# Shaping a minibinder against a Bacillales methyltransferase domain

The starting design is a 63-residue minibinder with three helices, all of which touch its target, a methyltransferase domain-containing protein from Bacillales.

Target sequence: MNVWNADIYDEKLSFVSELGKSLVEMLGPKQGEKILDLGCGTGDLANEIAKMGAKVVGMDVSPDMIEKARKKYPHLSFLVDNGESFRTEERYDAIFSNAALHWMKRAESVVQSMALALREGGRLVAEFGGKGNVDAIVKAIEEVLFTNYGIDAKERNPWYFPSIGEYSSLLEKHGFRVIYASHFDRPTPLPDGDQGLDHWLDGFAGAFFTGFELDEKASAYQKIKSRLRAYLWKDGVWIADYKRIRMIAVKEKREAE

Starting binder sequence: LKEKLDRLEEQLARHMRSKFSGVSSPDMERSVKKLFERIGKEPGLTEEKLDEKFIELLDTFTI

The two are predicted to dock like this:
Amino acid sequence: MNVWNADIYDEKLSFVSELGKSLVEMLGPKQGEKILDLGCGTGDLANEIAKMGAKVVGMDVSPDMIEKARKKYPHLSFLVDNGESFRTEERYDAIFSNAALHWMKRAESVVQSMALALREGGRLVAEFGGKGNVDAIVKAIEEVLFTNYGIDAKERNPWYFPSIGEYSSLLEKHGFRVIYASHFDRPTPLPDGDQGLDHWLDGFAGAFFTGFELDEKASAYQKIKSRLRAYLWKDGVWIADYKRIRMIAVKEKREAE
Amino acid sequence: LKEKLDRLEEQLARHMRSKFSGVSSPDMERSVKKLFERIGKEPGLTEEKLDEKFIELLDTFTI
């Protein structure tokens, strides 16, 4: 049972991106286009794209997310597959990806899979965490883990945050021409006062604290917050230091082998 | 209202979960529960206000 108002939901998400066009607006779906939503989660943006007349397939590695998406949007097609290795029988006019690619650390394999899924002249429209995304938070985690626990956190970092240059070079290597790139700050107040950073760490940083007991984790959090207070605590709120890249690239005709 | 709070709590937890790393913190579920317990205790909470808060939380917890 869907208990939220889709119009309010769409309106608020669109508001967050009003510093420029929404990613869906930049995708510009046309009637009848075949579009893949890579990392679709529960399918909300896939449904929005479909309402504009596109034939959308949503893809996510999580079977649980896809089960929910199918129940929520039974009129859409969804697939369980790994963005790092997927192959498709049909070629798509566009691939759309929002807030998913930074979780896919085998980035060259992802780009290769996307290139194979697109028709010649097809487009990739993506936004995800870029270089410097949550860098203050990650640095504080790494320093505490090393200094207080003897843990090299490099092996625990779950994210891929490329620069425009890094990602553009990777795309070009695989037959894309980059036609748009933006790298922007999105500093974001966290809810719940002093506990806001604790909630954020609980939600996203779990891989860093593998094997920690609750008391040990709480102690680590306090050390992390102590290091970050001068930088990210402002007027009674914690600020997440988000940075994003937004990219549009077109698949060009491949040269003969 | 209580059923809606429970459903939105689950939805936020799923939103915060890694899509491809597969790692989710056991504490993430507890933290999301604490947030929604506090929201559920706000005086004058309506379904409209809850929808607004949920949208803000989705935006806030998009890494």

The binder's first helix lies against target Asp64 and Lys68, and the loop after it reaches target Trp103. The second helix runs past target His199 and Asp202. The third crosses the target loop around Pro191 and ends in a short tail, which places binder Ile63 among aromatic side chains.

All structures and effects described here are computed, and none has been confirmed by experiment. Each variant is made from the running best and compared with it.

## The first two helices and the loop between them

What does Asp27His do in the second helix?

Result: predicted affinity decreases sharply, and the starting design stays. Binder Asp27 forms a salt bridge with target Lys217, although it also sits near the like-charged target Asp202. With histidine, the binder cannot be placed reliably, so the lost charge pair is only a likely cause.

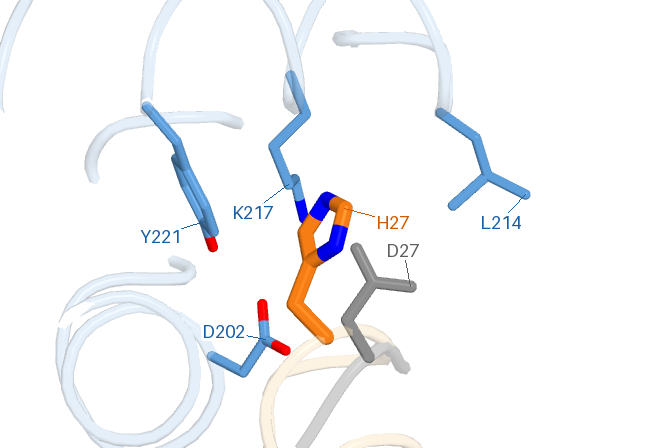
Asp27His laid onto the earlier pose near target Asp202 and Lys217, with the old side chain gray, the new one orange and target residues blue. The close-ups each come from a single predicted structure, whose polar contacts are dashed; the description keeps to bonds found in a majority of the models.

How does Phe20Asn fare in the loop?

Result: predicted affinity increases, making this the running best. Phe20 rests against target Val61, Gly83, Trp103 and Met104, whereas Asn20 only grazes Trp103 and Gly203. The binder shifts: its Ser18 leaves target Trp103, and its Lys19 gains a backbone hydrogen bond to that residue. A small polar side chain may let the whole loop settle better.

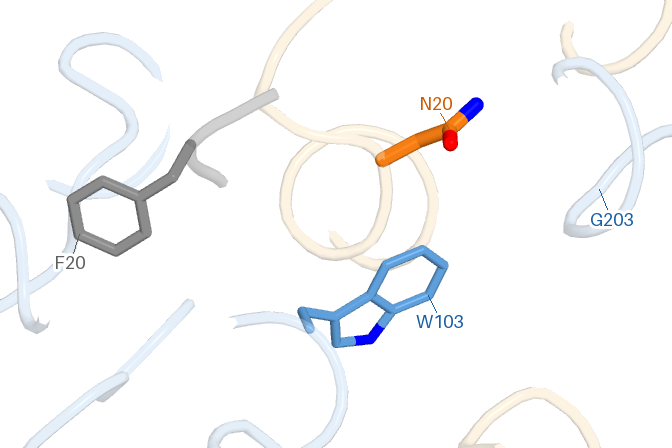
Phe20Asn near target Trp103 and Gly203, with the old binder laid onto the new pose.

What follows from Lys19Trp, one position earlier?

Result: predicted affinity decreases, so lysine stays. Tryptophan lies against target Ala99, Trp103 and Phe204, but the backbone hydrogen bond to Trp103 disappears. The added nonpolar contact apparently does not make up for that bond.

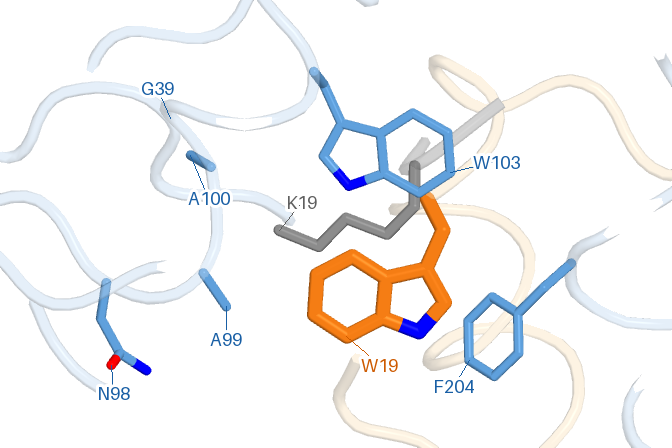
Lys19Trp with target Ala99, Trp103 and Phe204.

Does Glu10Asp in the first helix make a difference?

Result: predicted affinity is essentially unchanged, and Glu10 is retained. Neither side chain makes a lasting contact with the target, and the replacement preserves the negative charge.

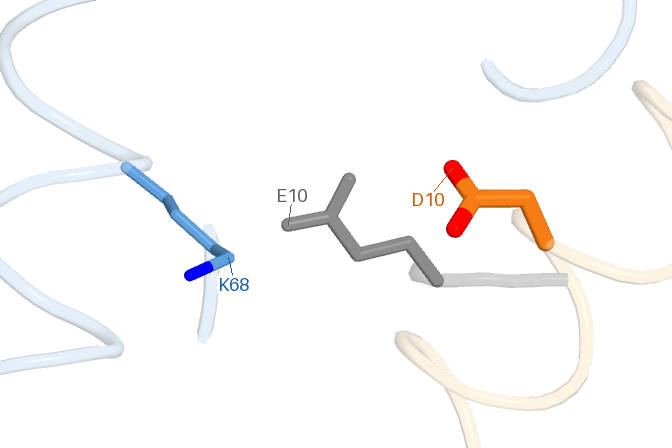
Glu10Asp with target Lys68.

What happens with Ser31Tyr + Lys34Tyr in the second helix?

Result: there is a large decrease in predicted affinity, and the pair is dropped. Ser31 hydrogen bonds to target His199 and Asp202. Tyr31 still touches His199 but trades both bonds for one to target Asp192, while binder position 34 makes only glancing contact before and after.

Elsewhere, binder Asn20 gains contact with target Phe204, but binder Leu57 loses target Pro191 and binder Phe61 loses target His199. The extra bulk may disturb the neighboring helix, though the two replacements cannot be judged separately here.

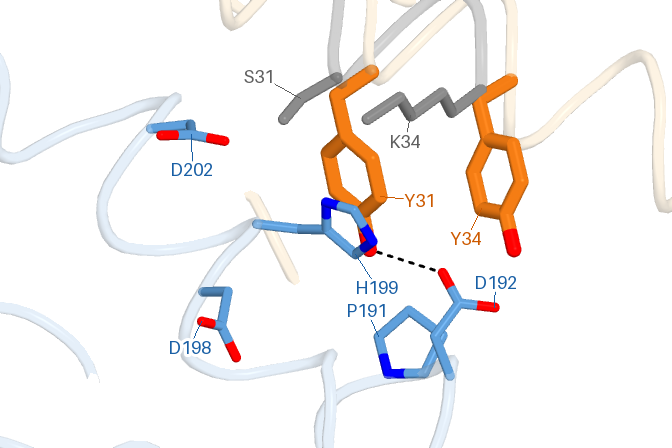
Ser31Tyr + Lys34Tyr with target Asp192, His199 and Asp202.

How does the second helix respond to Asp27Trp?

Result: predicted affinity decreases steeply, and Asp27 remains. As with histidine, no dependable pose emerges. Neither ring can supply a negative charge opposite target Lys217, which suggests that the salt bridge, the small size of aspartate, or both matter here.

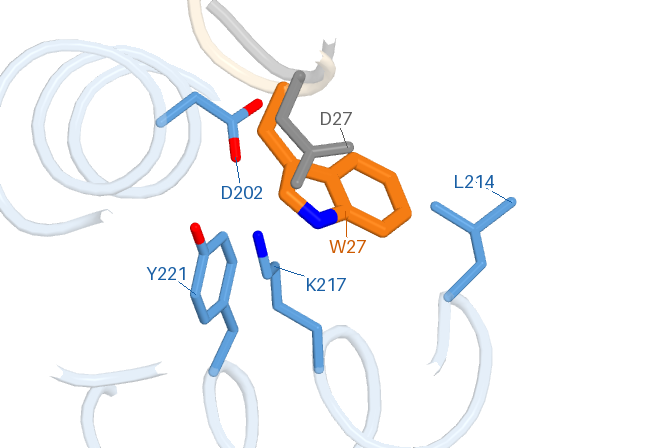
Asp27Trp laid onto the earlier pose near target Asp202, Leu214, Lys217 and Tyr221.

What is the effect of Ser21Asn + Leu35Met?

Result: the pair increases predicted affinity, and both replacements are carried forward. Ser21 has no stable partner, whereas Asn21 lies against target Trp103. Leu35 touches target Pro191, Asp192 and His199, of which Met35 keeps only His199. Binder Met16 also loses contact with target Gly203. The new loop contact is a plausible source of the gain, but this variant does not isolate it.

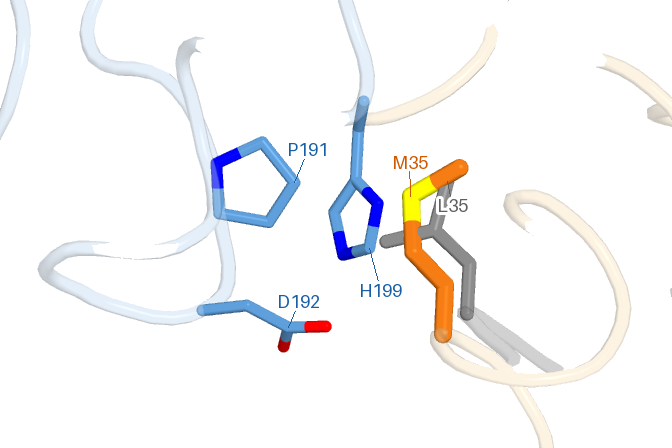
Leu35Met with target Pro191, Asp192 and His199.

What does Arg38Trp do farther along the second helix?

Result: predicted affinity stays about level, and Arg38 is kept. Arginine makes a salt bridge with target Asp192 and a hydrogen bond to target Gln195. Tryptophan instead rests on target Pro191 and Asp192, while binder Phe61 loses contact with target His199. Packing may be roughly compensating for the lost polar bonds.

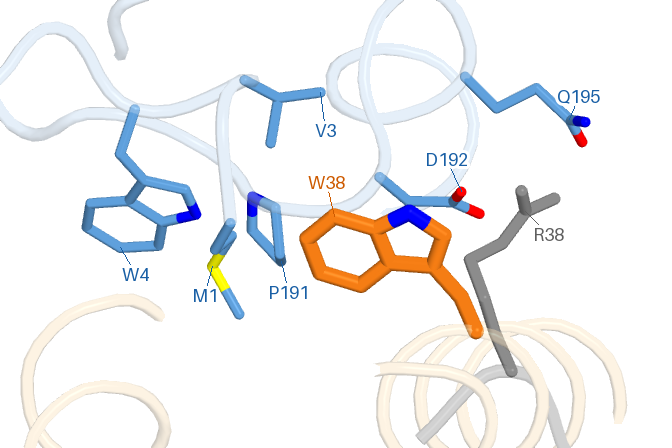
Arg38Trp with target Pro191, Asp192 and Gln195.

How does the loop respond to Asn21Gly?

Result: predicted affinity decreases, so Asn21 stays. Glycine has no side chain to set against target Trp103, and that contact vanishes. It may also make the loop more flexible. This supports a role for Asn21, without settling what Met35 contributes to the earlier pair.

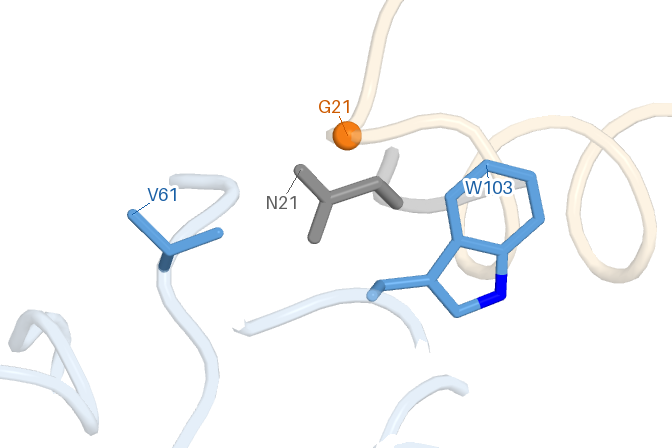
Asn21Gly with target Val61 and Trp103.

## The third helix and its tail

What comes of reversing a charge with Glu56Lys?

Result: there is no appreciable change in predicted affinity, and Glu56 remains. Neither residue engages the target consistently, which probably explains why either charge is tolerated.

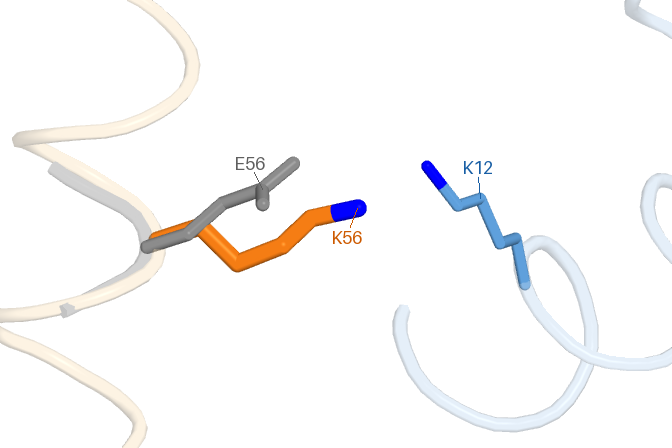
Glu56Lys with target Lys12.

How does Thr60Leu + Ile63Tyr fare?

Result: predicted affinity decreases greatly, and neither replacement is kept. In the running best, Thr60 touches target Thr188 and Leu190 and makes a backbone hydrogen bond to target Tyr242. Ile63 nestles among target His102, Trp159, Trp200, Phe204 and Tyr242, with backbone hydrogen bonds to target Asn133 and Arg244.

The variant has no trustworthy pose from which to read new contacts. Tyrosine may be too large or too polar for the pocket, but the change at position 60 could also be responsible.

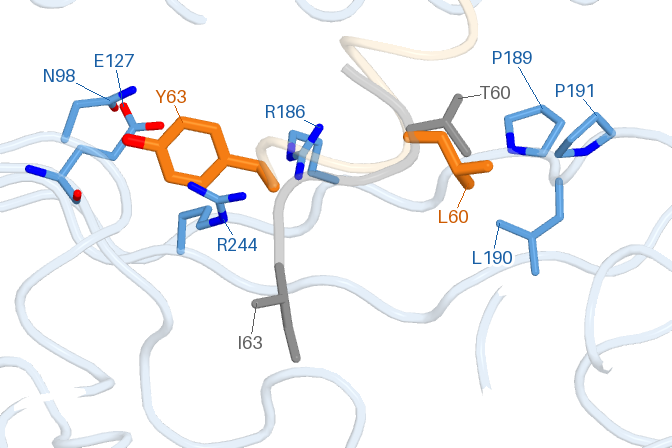
Thr60Leu + Ile63Tyr laid onto the earlier pose near target Arg186, Leu190 and Arg244.

## Around target Asp64, Trp103 and His199

What does Arg17Gln do in the first helix?

Result: predicted affinity increases strongly, and this variant becomes the running best. Arg17 touches target Met65 but holds a positive charge near target Lys68. Gln17 keeps the Met65 contact and hydrogen bonds to target Asp64. A neutral amide probably suits this spot because it can bond to the acid without repelling the lysine.

Other contacts change too. Binder Lys19 meets target Phe204 and binder Ile55 meets target Lys12, although binder Arg14 now sits near the like-charged Lys68.

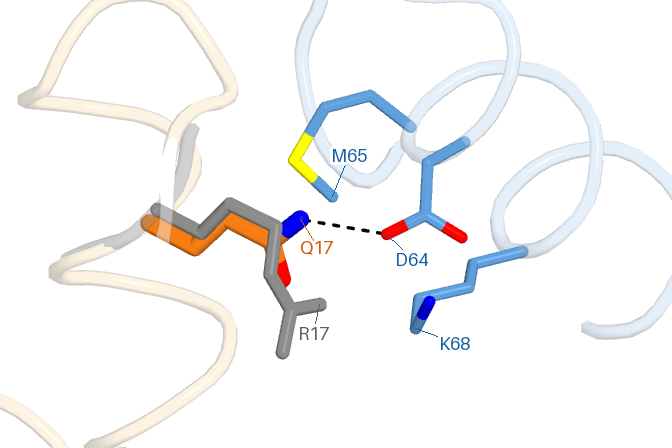
Arg17Gln with target Asp64, Met65 and Lys68.

What happens in the loop with Asn20Ile?

Result: a large decrease in predicted affinity leaves Asn20 in place. Both side chains lie against target Trp103 and Phe204. Binder Lys19 loses its Phe204 contact and binder Ile63 gains one with target Val134, changes that hardly explain so large an effect. Since asparagine outperforms both phenylalanine and isoleucine, the loop may depend on its polarity or on the backbone shapes it allows.

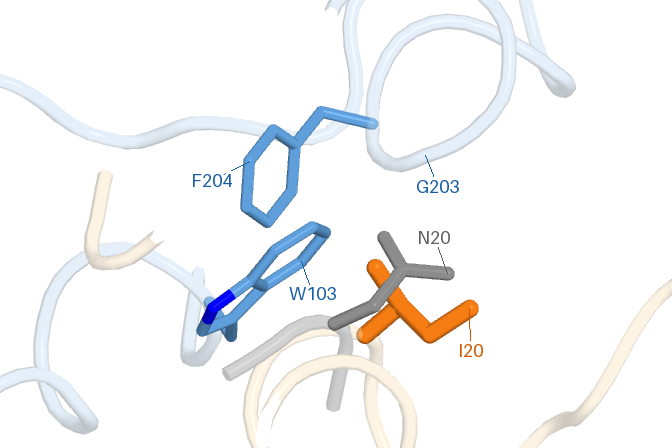
Asn20Ile with target Trp103, Gly203 and Phe204.

What is the effect of Ser31His?

Result: predicted affinity decreases sharply, and serine is retained. Histidine keeps the hydrogen bond to target Asp202 and still touches target His199, but no longer bonds to it. Binder Lys34 and Met35 both lose contact with His199, and binder Met16 takes over from Lys19 against target Phe204. The site seems to need a small hydrogen-bonding side chain, which also fits the earlier variant containing Tyr31.

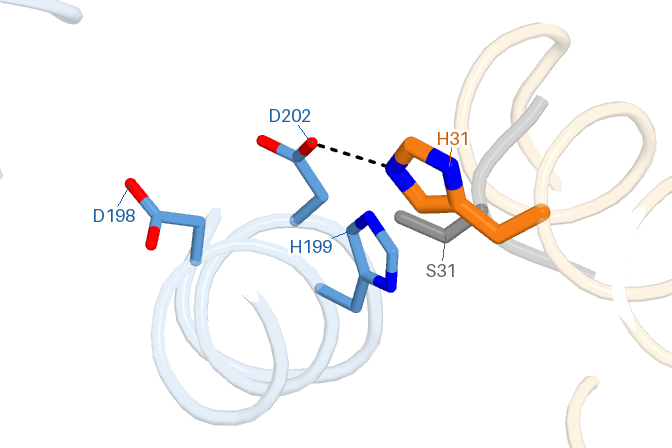
Ser31His with target Asp198, His199 and Asp202.

Does Gln11Glu + Arg38Ser alter the picture?

Result: predicted affinity holds roughly steady, and the running best is unchanged. Gln11 has no regular target partner, and Glu11 merely brushes target Asn5. Arg38, which in this running best simply rests on target Asp192, gives way to a serine that hydrogen bonds to it. Together with the tryptophan variant, this suggests that position 38 is permissive.

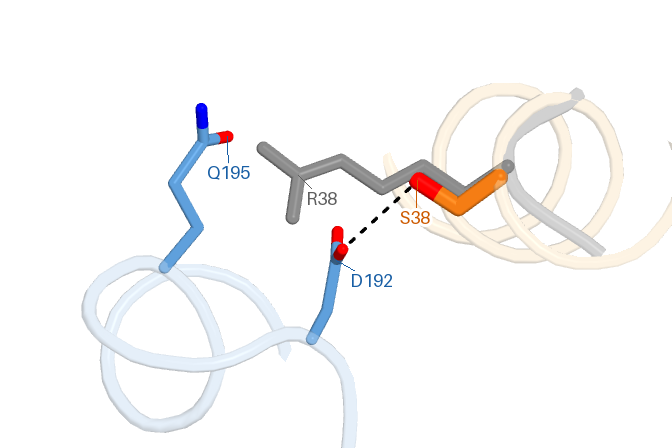
Arg38Ser with target Asp192 and Gln195.

How does the first helix respond to Arg7Pro + Gln17Arg?

Result: the pair decreases predicted affinity and is set aside. Position 7 has no persistent target contact in either form. Arg17 makes a salt bridge with target Asp64 but again brings its charge near target Lys68. Binder Lys19 loses both its backbone bond to target Trp103 and its contact with target Phe204, while binder Ile63 gains a backbone bond to target Arg244.

The decrease agrees with the earlier single replacement at position 17, though proline could also contribute by disrupting the helix.

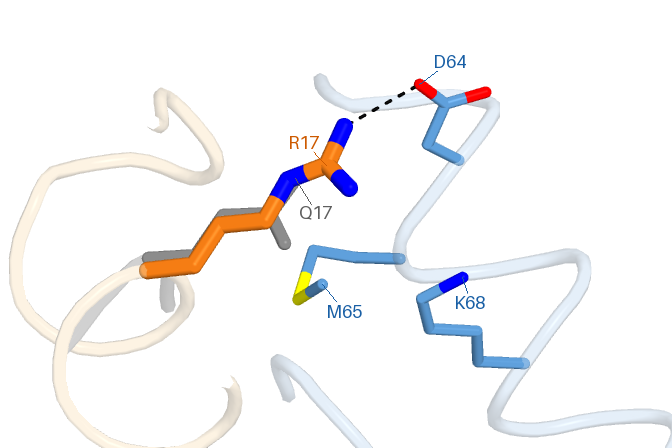
Gln17Arg with target Asp64, Met65 and Lys68.

## The periphery and the aromatic pocket

What follows from Asp6Glu + Lys41Glu?

Result: predicted affinity is much the same, and the pair is not carried forward. Neither position holds a contact with the target before or after. Binder Ile63 picks up a backbone hydrogen bond to target Arg244, with no evident benefit.

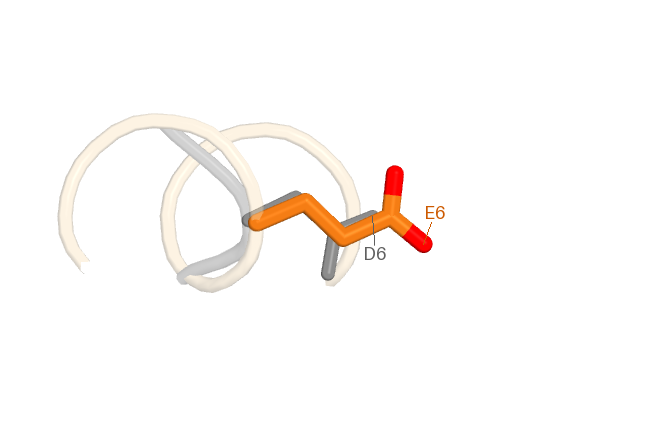
Asp6Glu, with no target residue near enough to be drawn.

What does Ile63Leu do in the tail?

Result: predicted affinity hardly moves, so Ile63 stays. Leucine keeps the contacts with target His102, Trp159, Trp200 and Phe204, exchanges target Tyr242 for Val134, and adds a backbone hydrogen bond to target Arg244. The pocket appears to accept either shape of an aliphatic side chain this size.

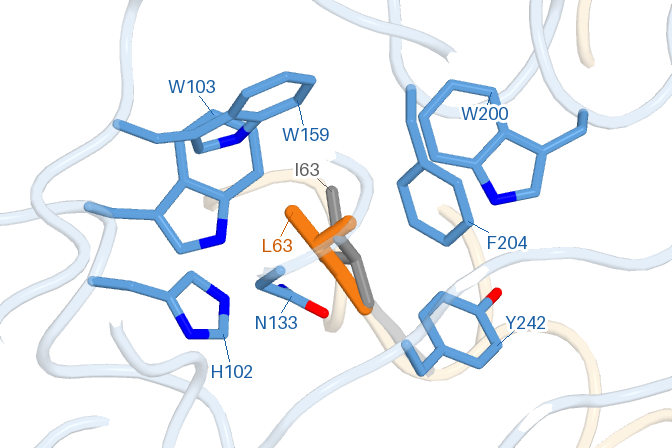
Ile63Leu with target His102, Trp159, Trp200, Phe204 and Tyr242.

## The interface as a whole

The best design overall carries Arg17Gln + Phe20Asn + Ser21Asn + Leu35Met. Its predicted affinity is far higher than that of the starting design, and its interface is modelled with confidence.

Final binder sequence: LKEKLDRLEEQLARHMQSKNNGVSSPDMERSVKKMFERIGKEPGLTEEKLDEKFIELLDTFTI

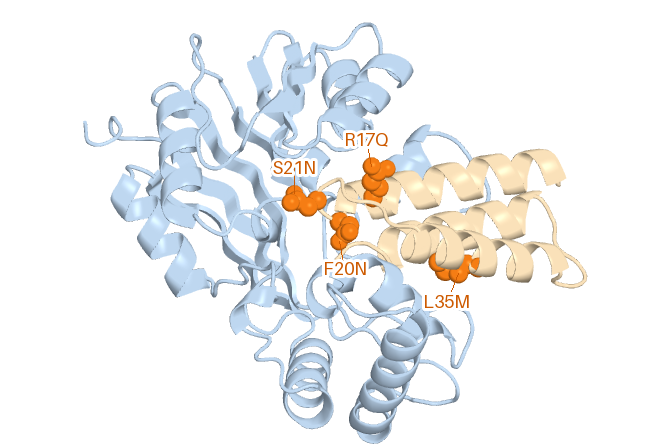
The whole final complex, with the target pale blue, the binder pale orange and the side chains that differ from the start as orange spheres.

Along the binder's first helix and loop, the predictions favor neutral amides: glutamine at 17, facing target Asp64 and Lys68, and asparagines at 20 and 21, against target Trp103. They also favor Lys19, with its backbone bond to that tryptophan. They disfavor arginine at 17, glycine at 21 and the hydrophobic replacements tried at 19 and 20, even though the nearby target surface is aromatic.

On the second helix, the predictions favor small polar side chains, with Asp27 pairing with target Lys217 and Ser31 bonding to target His199 and Asp202. Ring-bearing residues are best avoided at both. In the tail, they favor isoleucine or leucine at 63 to fill the aromatic pocket, with Thr60 retained nearby, and they disfavor the combination of Leu60 and Tyr63. Binder positions 6, 10, 11, 38, 41 and 56 tolerate the replacements tried, and appear to leave the most room for variation.